Researcher: What is the target, and where does the binder sit?

Modeller: It is a DUF4468 domain-containing protein from Flavobacterium magnum. A 67-residue minibinder pairs with one of its strands and reaches a nearby helix. All structures and changes in binding here come from computation, not measurement.

Researcher: The target sequence is: MNFSCSPVKQIEKKISTIDKQIKNKPFRMSFNFDDQLETKMFENENGITKMNIEVMFHRPFVIGKFQIYFENDISFFIAEKVEGDYTANSNDKKYHVSEDNKIYINNWETFDVKVVGSDRSYLDKTGYMKLIDNALKDITESEKK

The starting binder is: MDRIKAILTSEQANQFVAMLIENGFRGILLNVPFPADGTADVTVIGKEDILREIMELSGYDFKLELN

This is the structural model for those sequences.
Amino acid sequence: MNFSCSPVKQIEKKISTIDKQIKNKPFRMSFNFDDQLETKMFENENGITKMNIEVMFHRPFVIGKFQIYFENDISFFIAEKVEGDYTANSNDKKYHVSEDNKIYINNWETFDVKVVGSDRSYLDKTGYMKLIDNALKDITESEKK
Amino acid sequence: MDRIKAILTSEQANQFVAMLIENGFRGILLNVPFPADGTADVTVIGKEDILREIMELSGYDFKLELN
Repeated sequence: MNFSCSPVKQIEKKISTIDKQIKNKPFRMSFNFDDQLETKMFENENGITKMNIEVMFHRPFVIGKFQIYFENDISFFIAEKVEGDYTANSNDKKYHVSEDNKIYINNWETFDVKVVGSDRSYLDKTGYMKLIDNALKDITESEKK
Repeated sequence: MDRIKAILTSEQANQFVAMLIENGFRGILLNVPFPADGTADVTVIGKEDILREIMELSGYDFKLELN
């Protein structure tokens, strides 16, 4: 038998392994009330394995919920759900957002991804980098002594 | 920025977070680690006047650390 797992199946096995490892395990949490950014961060001896991030993007509100999985501190998968209503500043029109995407990341540096759900991910690479960086800053700042 | 800290149960920590959200607090950063033993070392970072208001509203035995 000379079959190998597809990249998607390999990523899904990593997700399952991490979810099993972190089940009922301690985690680090912060909530930034000005940004309305909630972060739950899970780690092992090799670094960060998962972040659960919830954030408000727009008024009156659009809520994004992100599960970001890491291997060797590099993201390889993002599950995102983005839901709500907002009024666009440019024309005062009301819009509804409803997205449920799985983002399989073959190469983070080039942002070579496969998206299951919408035609593209809700954020671009820079958007995800900023989200992760803000979450890490909140965790580290909240734990300073 | 100053800090208040308390050791709470997981249930108390969840109720405390809900109270902060319900009261619409701004200008604070909350840390609530959830260790396996069912307790949480809760830290709130913010300006002294806001932290003292939170201390009074919560009724928990928070200790104030001035920076």

Each variant is compared with the reference, the best design so far. The binder's Leu20, in its first helix, rests against target Phe33. What about Leu20 to Tyr?

Modeller: Predicted binding is weaker, with no reliable pose. The larger, more polar tyrosine may fit poorly where leucine meets the target's ring.

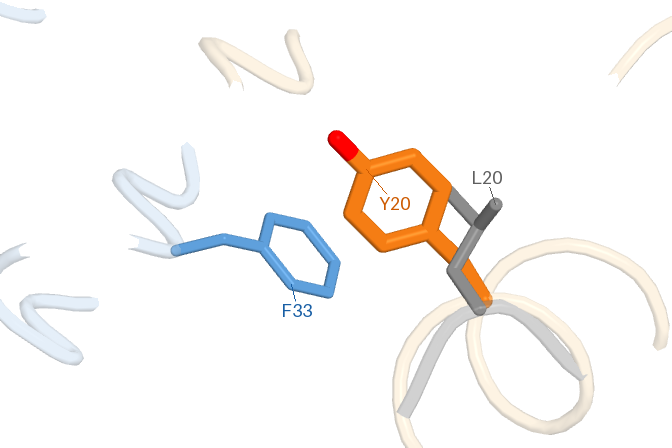
Leu20 to Tyr, overlaid on the earlier pose near target Phe33, with the old side chain gray, the new one orange and target residues blue. In every panel, a dashed line is a polar contact in that particular model; the description keeps to bonds found in a majority of the models.

Researcher: Binder Leu30, in the second strand, pairs its backbone with target Phe31 and touches both that residue and Phe33. And Leu30 to Trp?

Modeller: It ranks worse, and its placement is uncertain. Tryptophan's double ring may be too bulky for the paired strands.

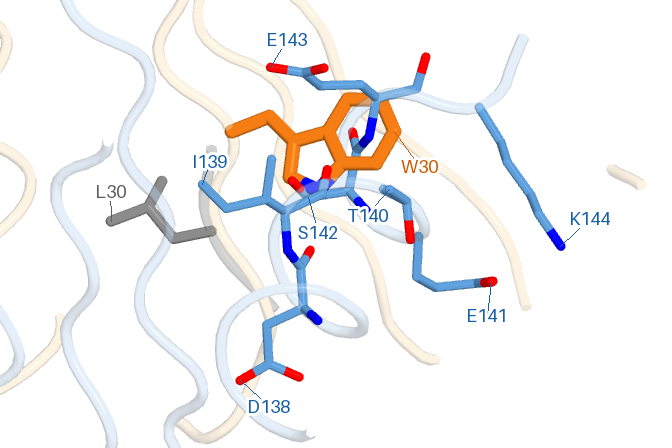
Leu30 to Trp, overlaid on the earlier pose, with target Asp138 through Lys144.

Researcher: The binder's loop residue Arg26 forms a salt bridge with target Asp34 but lies near target Arg59. What does Arg26 to Gln do?

Modeller: Predicted binding is essentially unchanged. Glutamine only grazes the target's Phe33 and Asp34. Losing an attraction and a repulsion together could even out, or both may matter little.

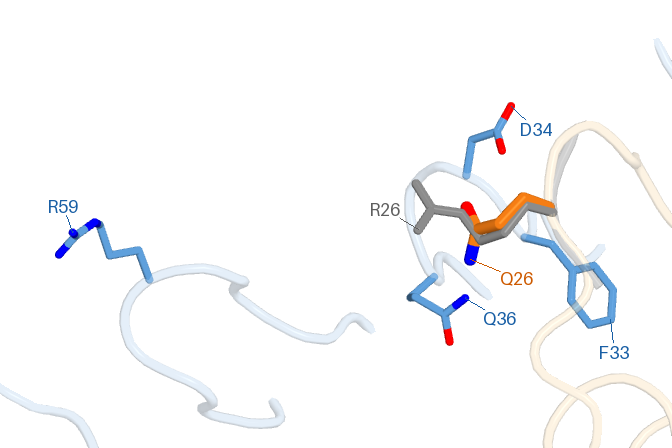
Arg26 to Gln, with target Phe33, Asp34, Gln36 and Arg59.

Researcher: In the binder's second strand, Asn31 hydrogen-bonds to target Ser142 and the backbone of target Met29. How does Asn31 to Asp fare?

Modeller: The swap is predicted to diminish binding, and no dependable pose emerges. Aspartate probably suffers from losing the amide's hydrogen-bond donor and bringing negative charge toward an acidic target helix.

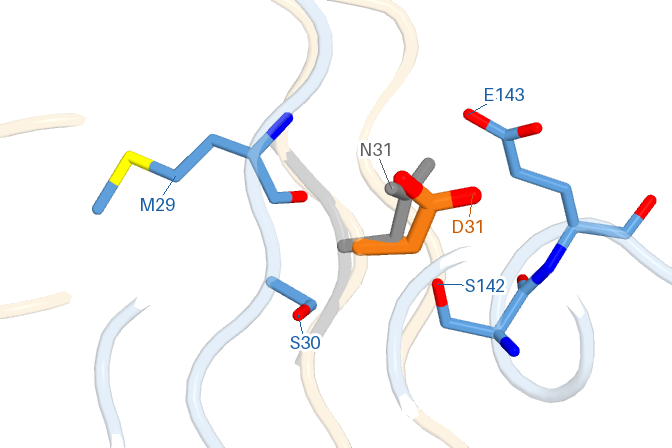
Asn31 to Asp, overlaid on the earlier pose, with target Met29, Ser30, Ser142 and Glu143.

Researcher: Val17, in the binder's first helix, has no consistent target contact. What happens with Val17 to Leu?

Modeller: Predicted binding is much stronger, and this becomes the reference. Leucine reaches target Met29 and Phe31, probably burying nonpolar surface that valine is too short to cover. Binder Asn31 gains a hydrogen bond to the backbone of target Ile139, while binder Leu30 loses its packing against the two phenylalanines.

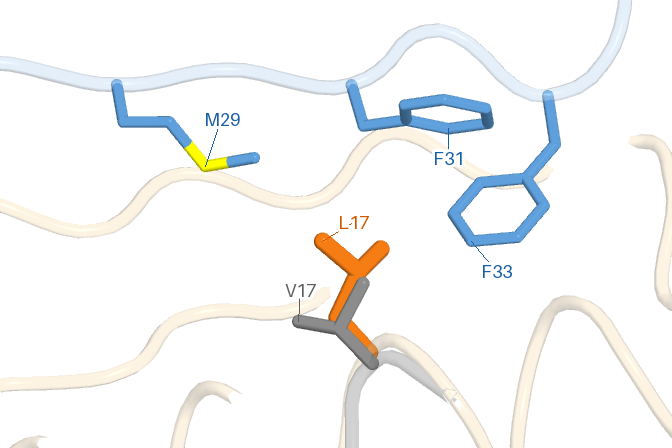
Val17 to Leu, with target Met29, Phe31 and Phe33.

Researcher: Binder Ile28, in the loop, meets target Phe33 through backbone and side chain, and binder Leu29 lies against target Asn32, Asp138 and Glu141. What about Ile28 to Leu with Leu29 to Ser?

Modeller: That variant ranks far worse and has no trustworthy pose. Small, polar serine may leave a gap between the target's strand and helix, but this pair alone cannot separate the swaps.

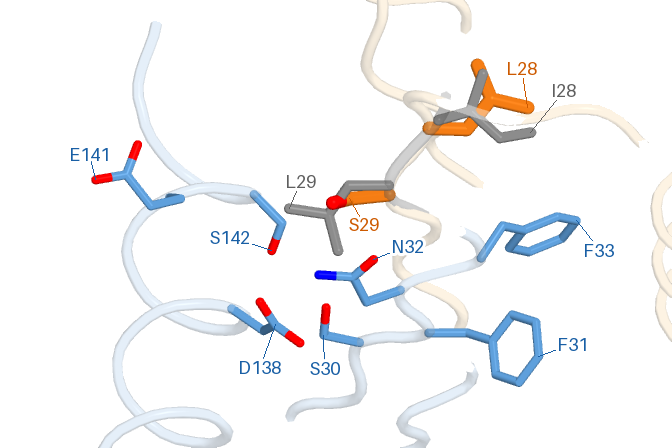
Ile28 to Leu and Leu29 to Ser, with target Ser30 through Phe33, Asp138, Glu141 and Ser142.

Researcher: Binder Leu30 now holds only its backbone pairing with target Phe31. And Leu30 to Phe?

Modeller: This is predicted to boost binding greatly, so it joins Leu17 in the reference. The pairing stays, the ring settles against target Met29, and binder Leu17 now also reaches target Phe33. Phenylalanine may complete that nonpolar cluster without tryptophan's bulk, although tryptophan was assessed alongside Val17.

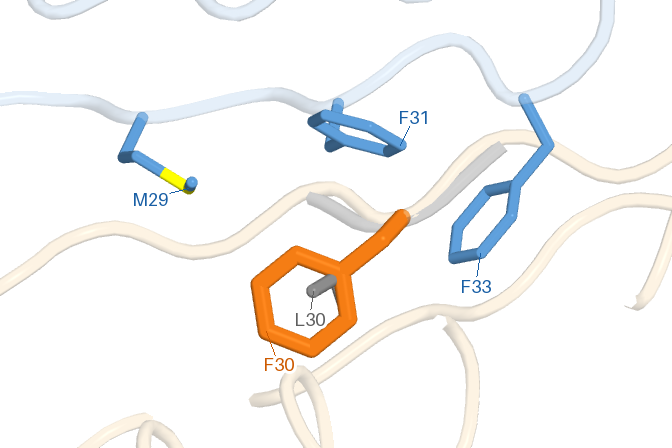
Leu30 to Phe, with target Met29, Phe31 and Phe33.

Researcher: The binder's helical Ile21 touches target Phe31 and Phe33, and its strand residue Pro33 just brushes target Phe27 and Arg28. What of Ile21 to Lys with Pro33 to Thr?

Modeller: Together they rank better, and both enter the reference. Lysine keeps the contacts with both rings and adds a salt bridge to target Glu38. Threonine leans on target Arg28 and generally suits a strand better than proline. Either swap could account for the gain.

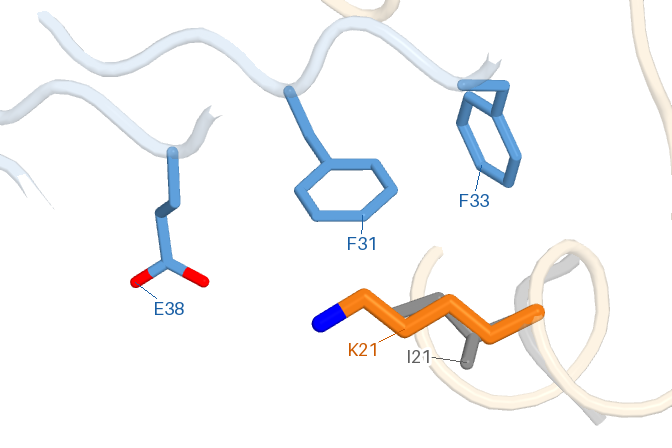
Ile21 to Lys, with target Phe31, Phe33 and Glu38.

Researcher: Arg3, in the binder's first strand, hydrogen-bonds to the backbone of target Glu141, Ser142 and Lys144. What comes of Arg3 to Asn?

Modeller: The ranking hardly moves, so the reference stays. Asparagine makes no lasting target contact, suggesting that those bonds at the helix end add little, perhaps because water can replace them.

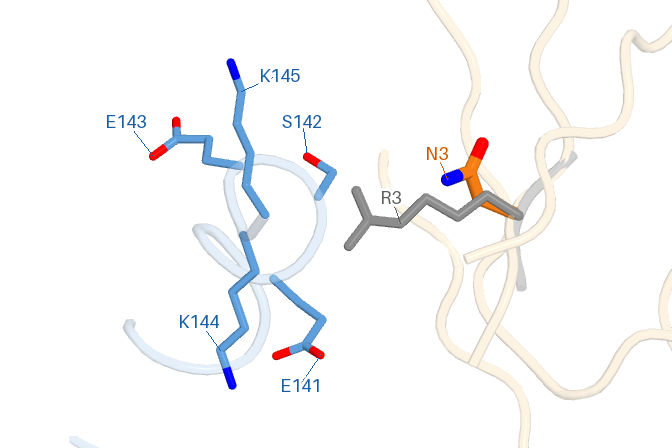
Arg3 to Asn, with target Glu141 through Lys145.

Researcher: What about Ile28 to Leu alone, where the binder's isoleucine pairs with and rests on target Phe33?

Modeller: Predicted binding holds level. Leucine keeps both interactions, though binder Arg3 and Ile45 lose some contact with the target helix. That points to Ser29 as the likelier problem in the earlier pair, although the reference has since changed.

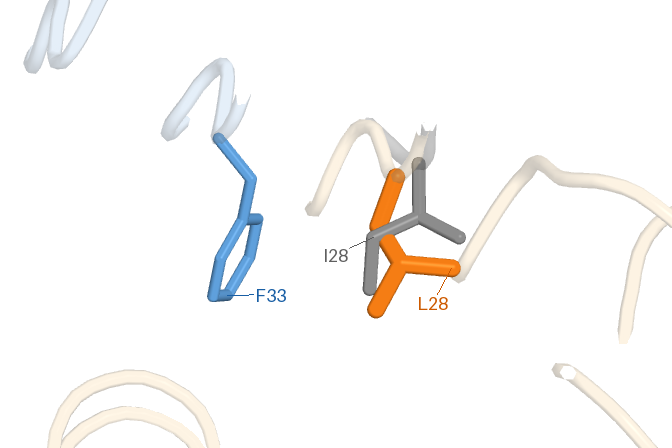
Ile28 to Leu, with target Phe33.

Researcher: Phe34, in the binder's second strand, pairs its backbone with target Phe27 and also packs against it. How about Phe34 to Val?

Modeller: It ranks about the same. Valine preserves the pairing and the packing, so an aromatic ring seems unnecessary here.

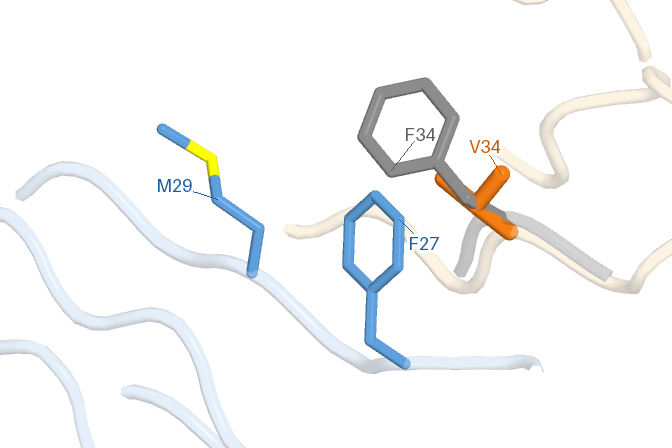
Phe34 to Val, with target Phe27 and Met29.

Researcher: Binder Leu17 covers target Met29, Phe31 and Phe33, while Ile45, in the binder's third strand, touches target Glu141 and Ser142. What follows from Leu17 to Ala with Ile45 to Pro?

Modeller: Predicted binding is much weaker, and the pose is unresolved. Alanine would uncover the nonpolar patch, and proline could disrupt the binder's sheet. Their shares of the loss are unknown.

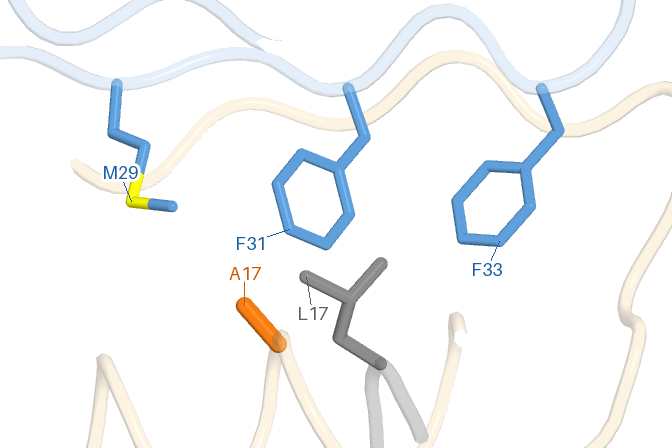
Leu17 to Ala, with target Met29, Phe31 and Phe33.

Researcher: And Leu17 to Tyr, on that same patch?

Modeller: This ranks level with the reference. Tyrosine touches target Met29 and Phe31 and hydrogen-bonds to target Glu38. Meanwhile binder Lys21 loses its salt bridge and binder Phe30 leaves target Met29, so gains and losses may cancel.

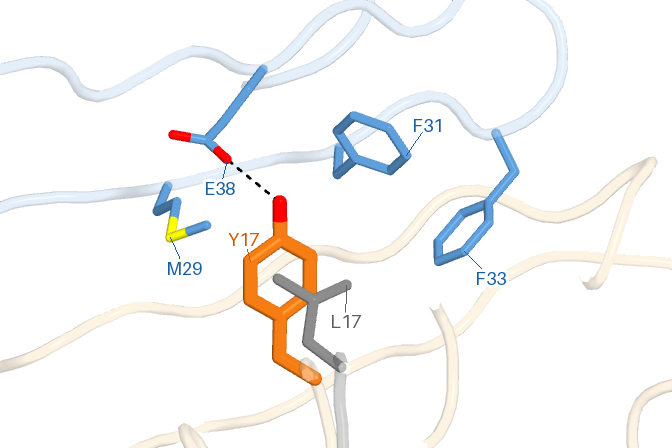
Leu17 to Tyr, with target Met29, Phe31, Phe33 and Glu38.

Researcher: Binder Arg3 still bonds to the backbone at the target helix's end. What does Arg3 to Glu do?

Modeller: Predicted binding barely changes. Glutamate, like asparagine, finds no steady partner, which again suggests that the arginine is dispensable.

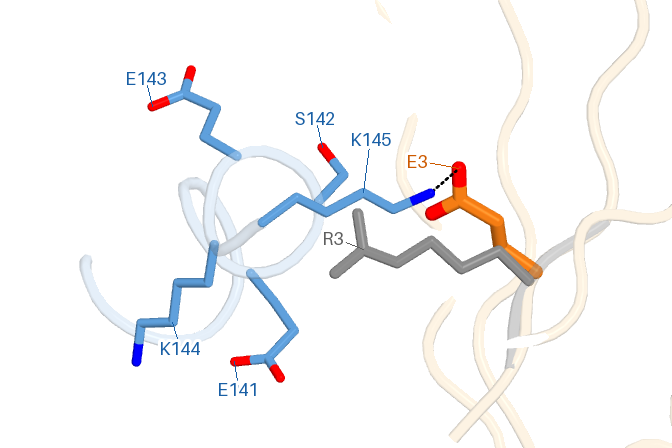
Arg3 to Glu, with target Glu141 through Lys145.

Researcher: What about Arg26 to Glu, at the binder's salt bridge with target Asp34?

Modeller: The variant ranks much the same. Glutamate only skims target Phe33 and Asp34. Tolerance of a reversed charge implies that the bridge contributes little.

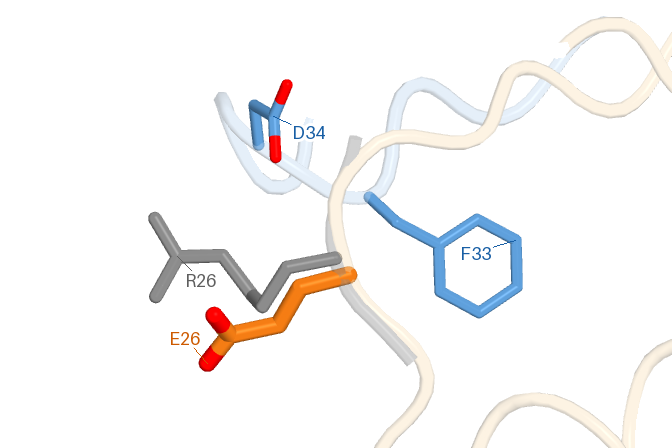
Arg26 to Glu, with target Phe33 and Asp34.

Researcher: The binder's loop residue Phe25 scarcely meets target Phe33, and its Leu29 sits against target Asn32, Asp138 and Glu141. How do Phe25 to Leu and Leu29 to Pro fare together?

Modeller: They are predicted to diminish binding sharply, leaving no reliable pose. Proline could distort the pairing strand and remove leucine's packing, though the Phe25 swap may contribute too.

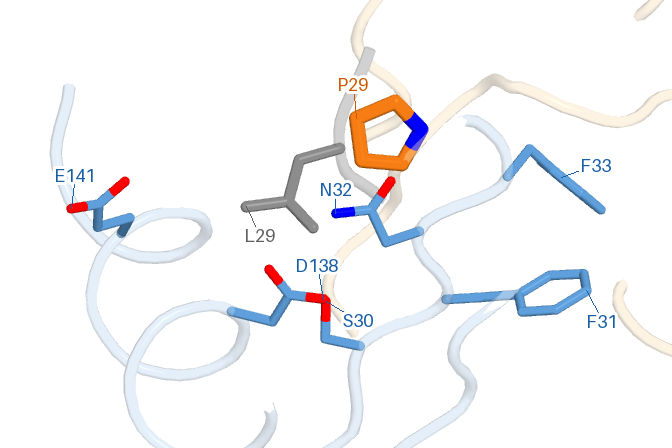
Leu29 to Pro, with target Ser30 through Phe33, Asp138 and Glu141.

Researcher: Binder Arg26 bridges to target Asp34, and binder Thr33 touches target Arg28. What about Arg26 to Leu with Thr33 to Val?

Modeller: There is no clear change in ranking. Leucine makes only glancing contact with target Phe33 and Asp34. Valine, shaped like threonine, still meets target Arg28, so the hydroxyl appears optional.

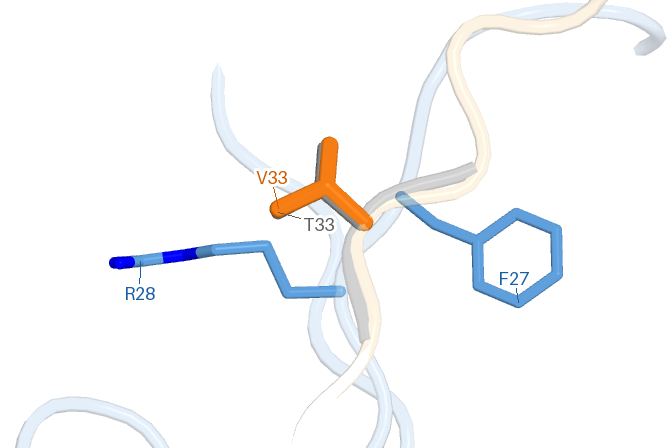
Thr33 to Val, with target Phe27 and Arg28.

Researcher: Binder Phe30 rests on target Met29 and pairs with target Phe31. And Phe30 to Thr?

Modeller: Predicted binding is about equal. Threonine keeps the pairing, adds a hydrogen bond to the backbone of target Phe31 and touches target Phe33. Binder Asn31 gains contacts with the target helix, while binder Leu17 loses its packing. A different arrangement may compensate, so ring packing cannot be the only way to satisfy this position.

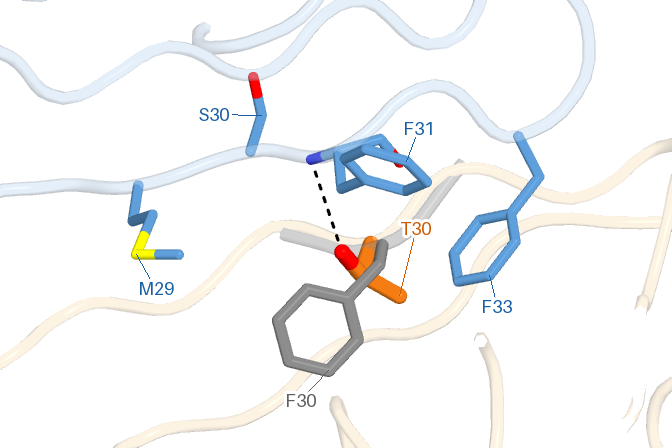
Phe30 to Thr, with target Met29, Ser30, Phe31 and Phe33.

Researcher: Which design ranks best overall?

Modeller: The one carrying Val17 to Leu, Ile21 to Lys, Leu30 to Phe and Pro33 to Thr. It ranks far better than the start, and its interface is predicted with confidence.

Its sequence is: MDRIKAILTSEQANQFLAMLKENGFRGILFNVTFPADGTADVTVIGKEDILREIMELSGYDFKLELN

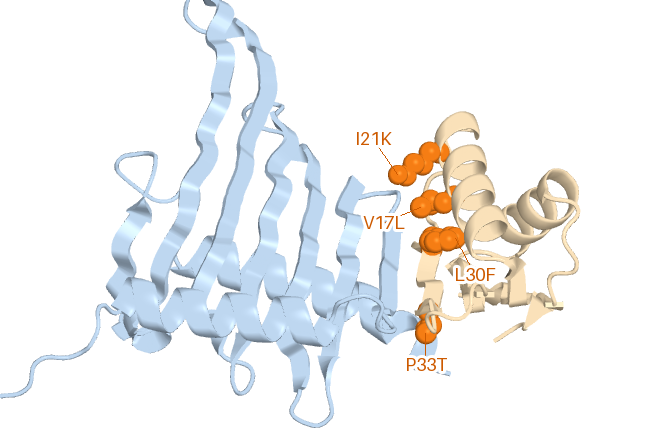
The final complex, with the target pale blue, the binder pale orange and side chains that differ from the start as orange spheres.

Researcher: So what does this target want from a binder?

Modeller: The predictions favor backbone pairing from binder positions 28, 30, 32 and 34 to target Phe33, Phe31, Met29 and Phe27, with cover for the nonpolar patch of Met29, Phe31 and Phe33. On the binder, that means leucine or tyrosine at 17, leucine at 20, and phenylalanine or threonine at 30. Leu29 and Asn31, facing the target helix, are worth keeping. Lys21 and Thr33 help as a pair, with individual credit unresolved. Binder positions 3 and 26 tolerate varied side chains, while 28 and 34 accept other nonpolar ones.

The predictions disfavor Tyr20, Trp30 and Asp31 in the binder. Serine or proline at 29, alanine at 17 and proline at 45 also look best avoided, though each appears only alongside another swap.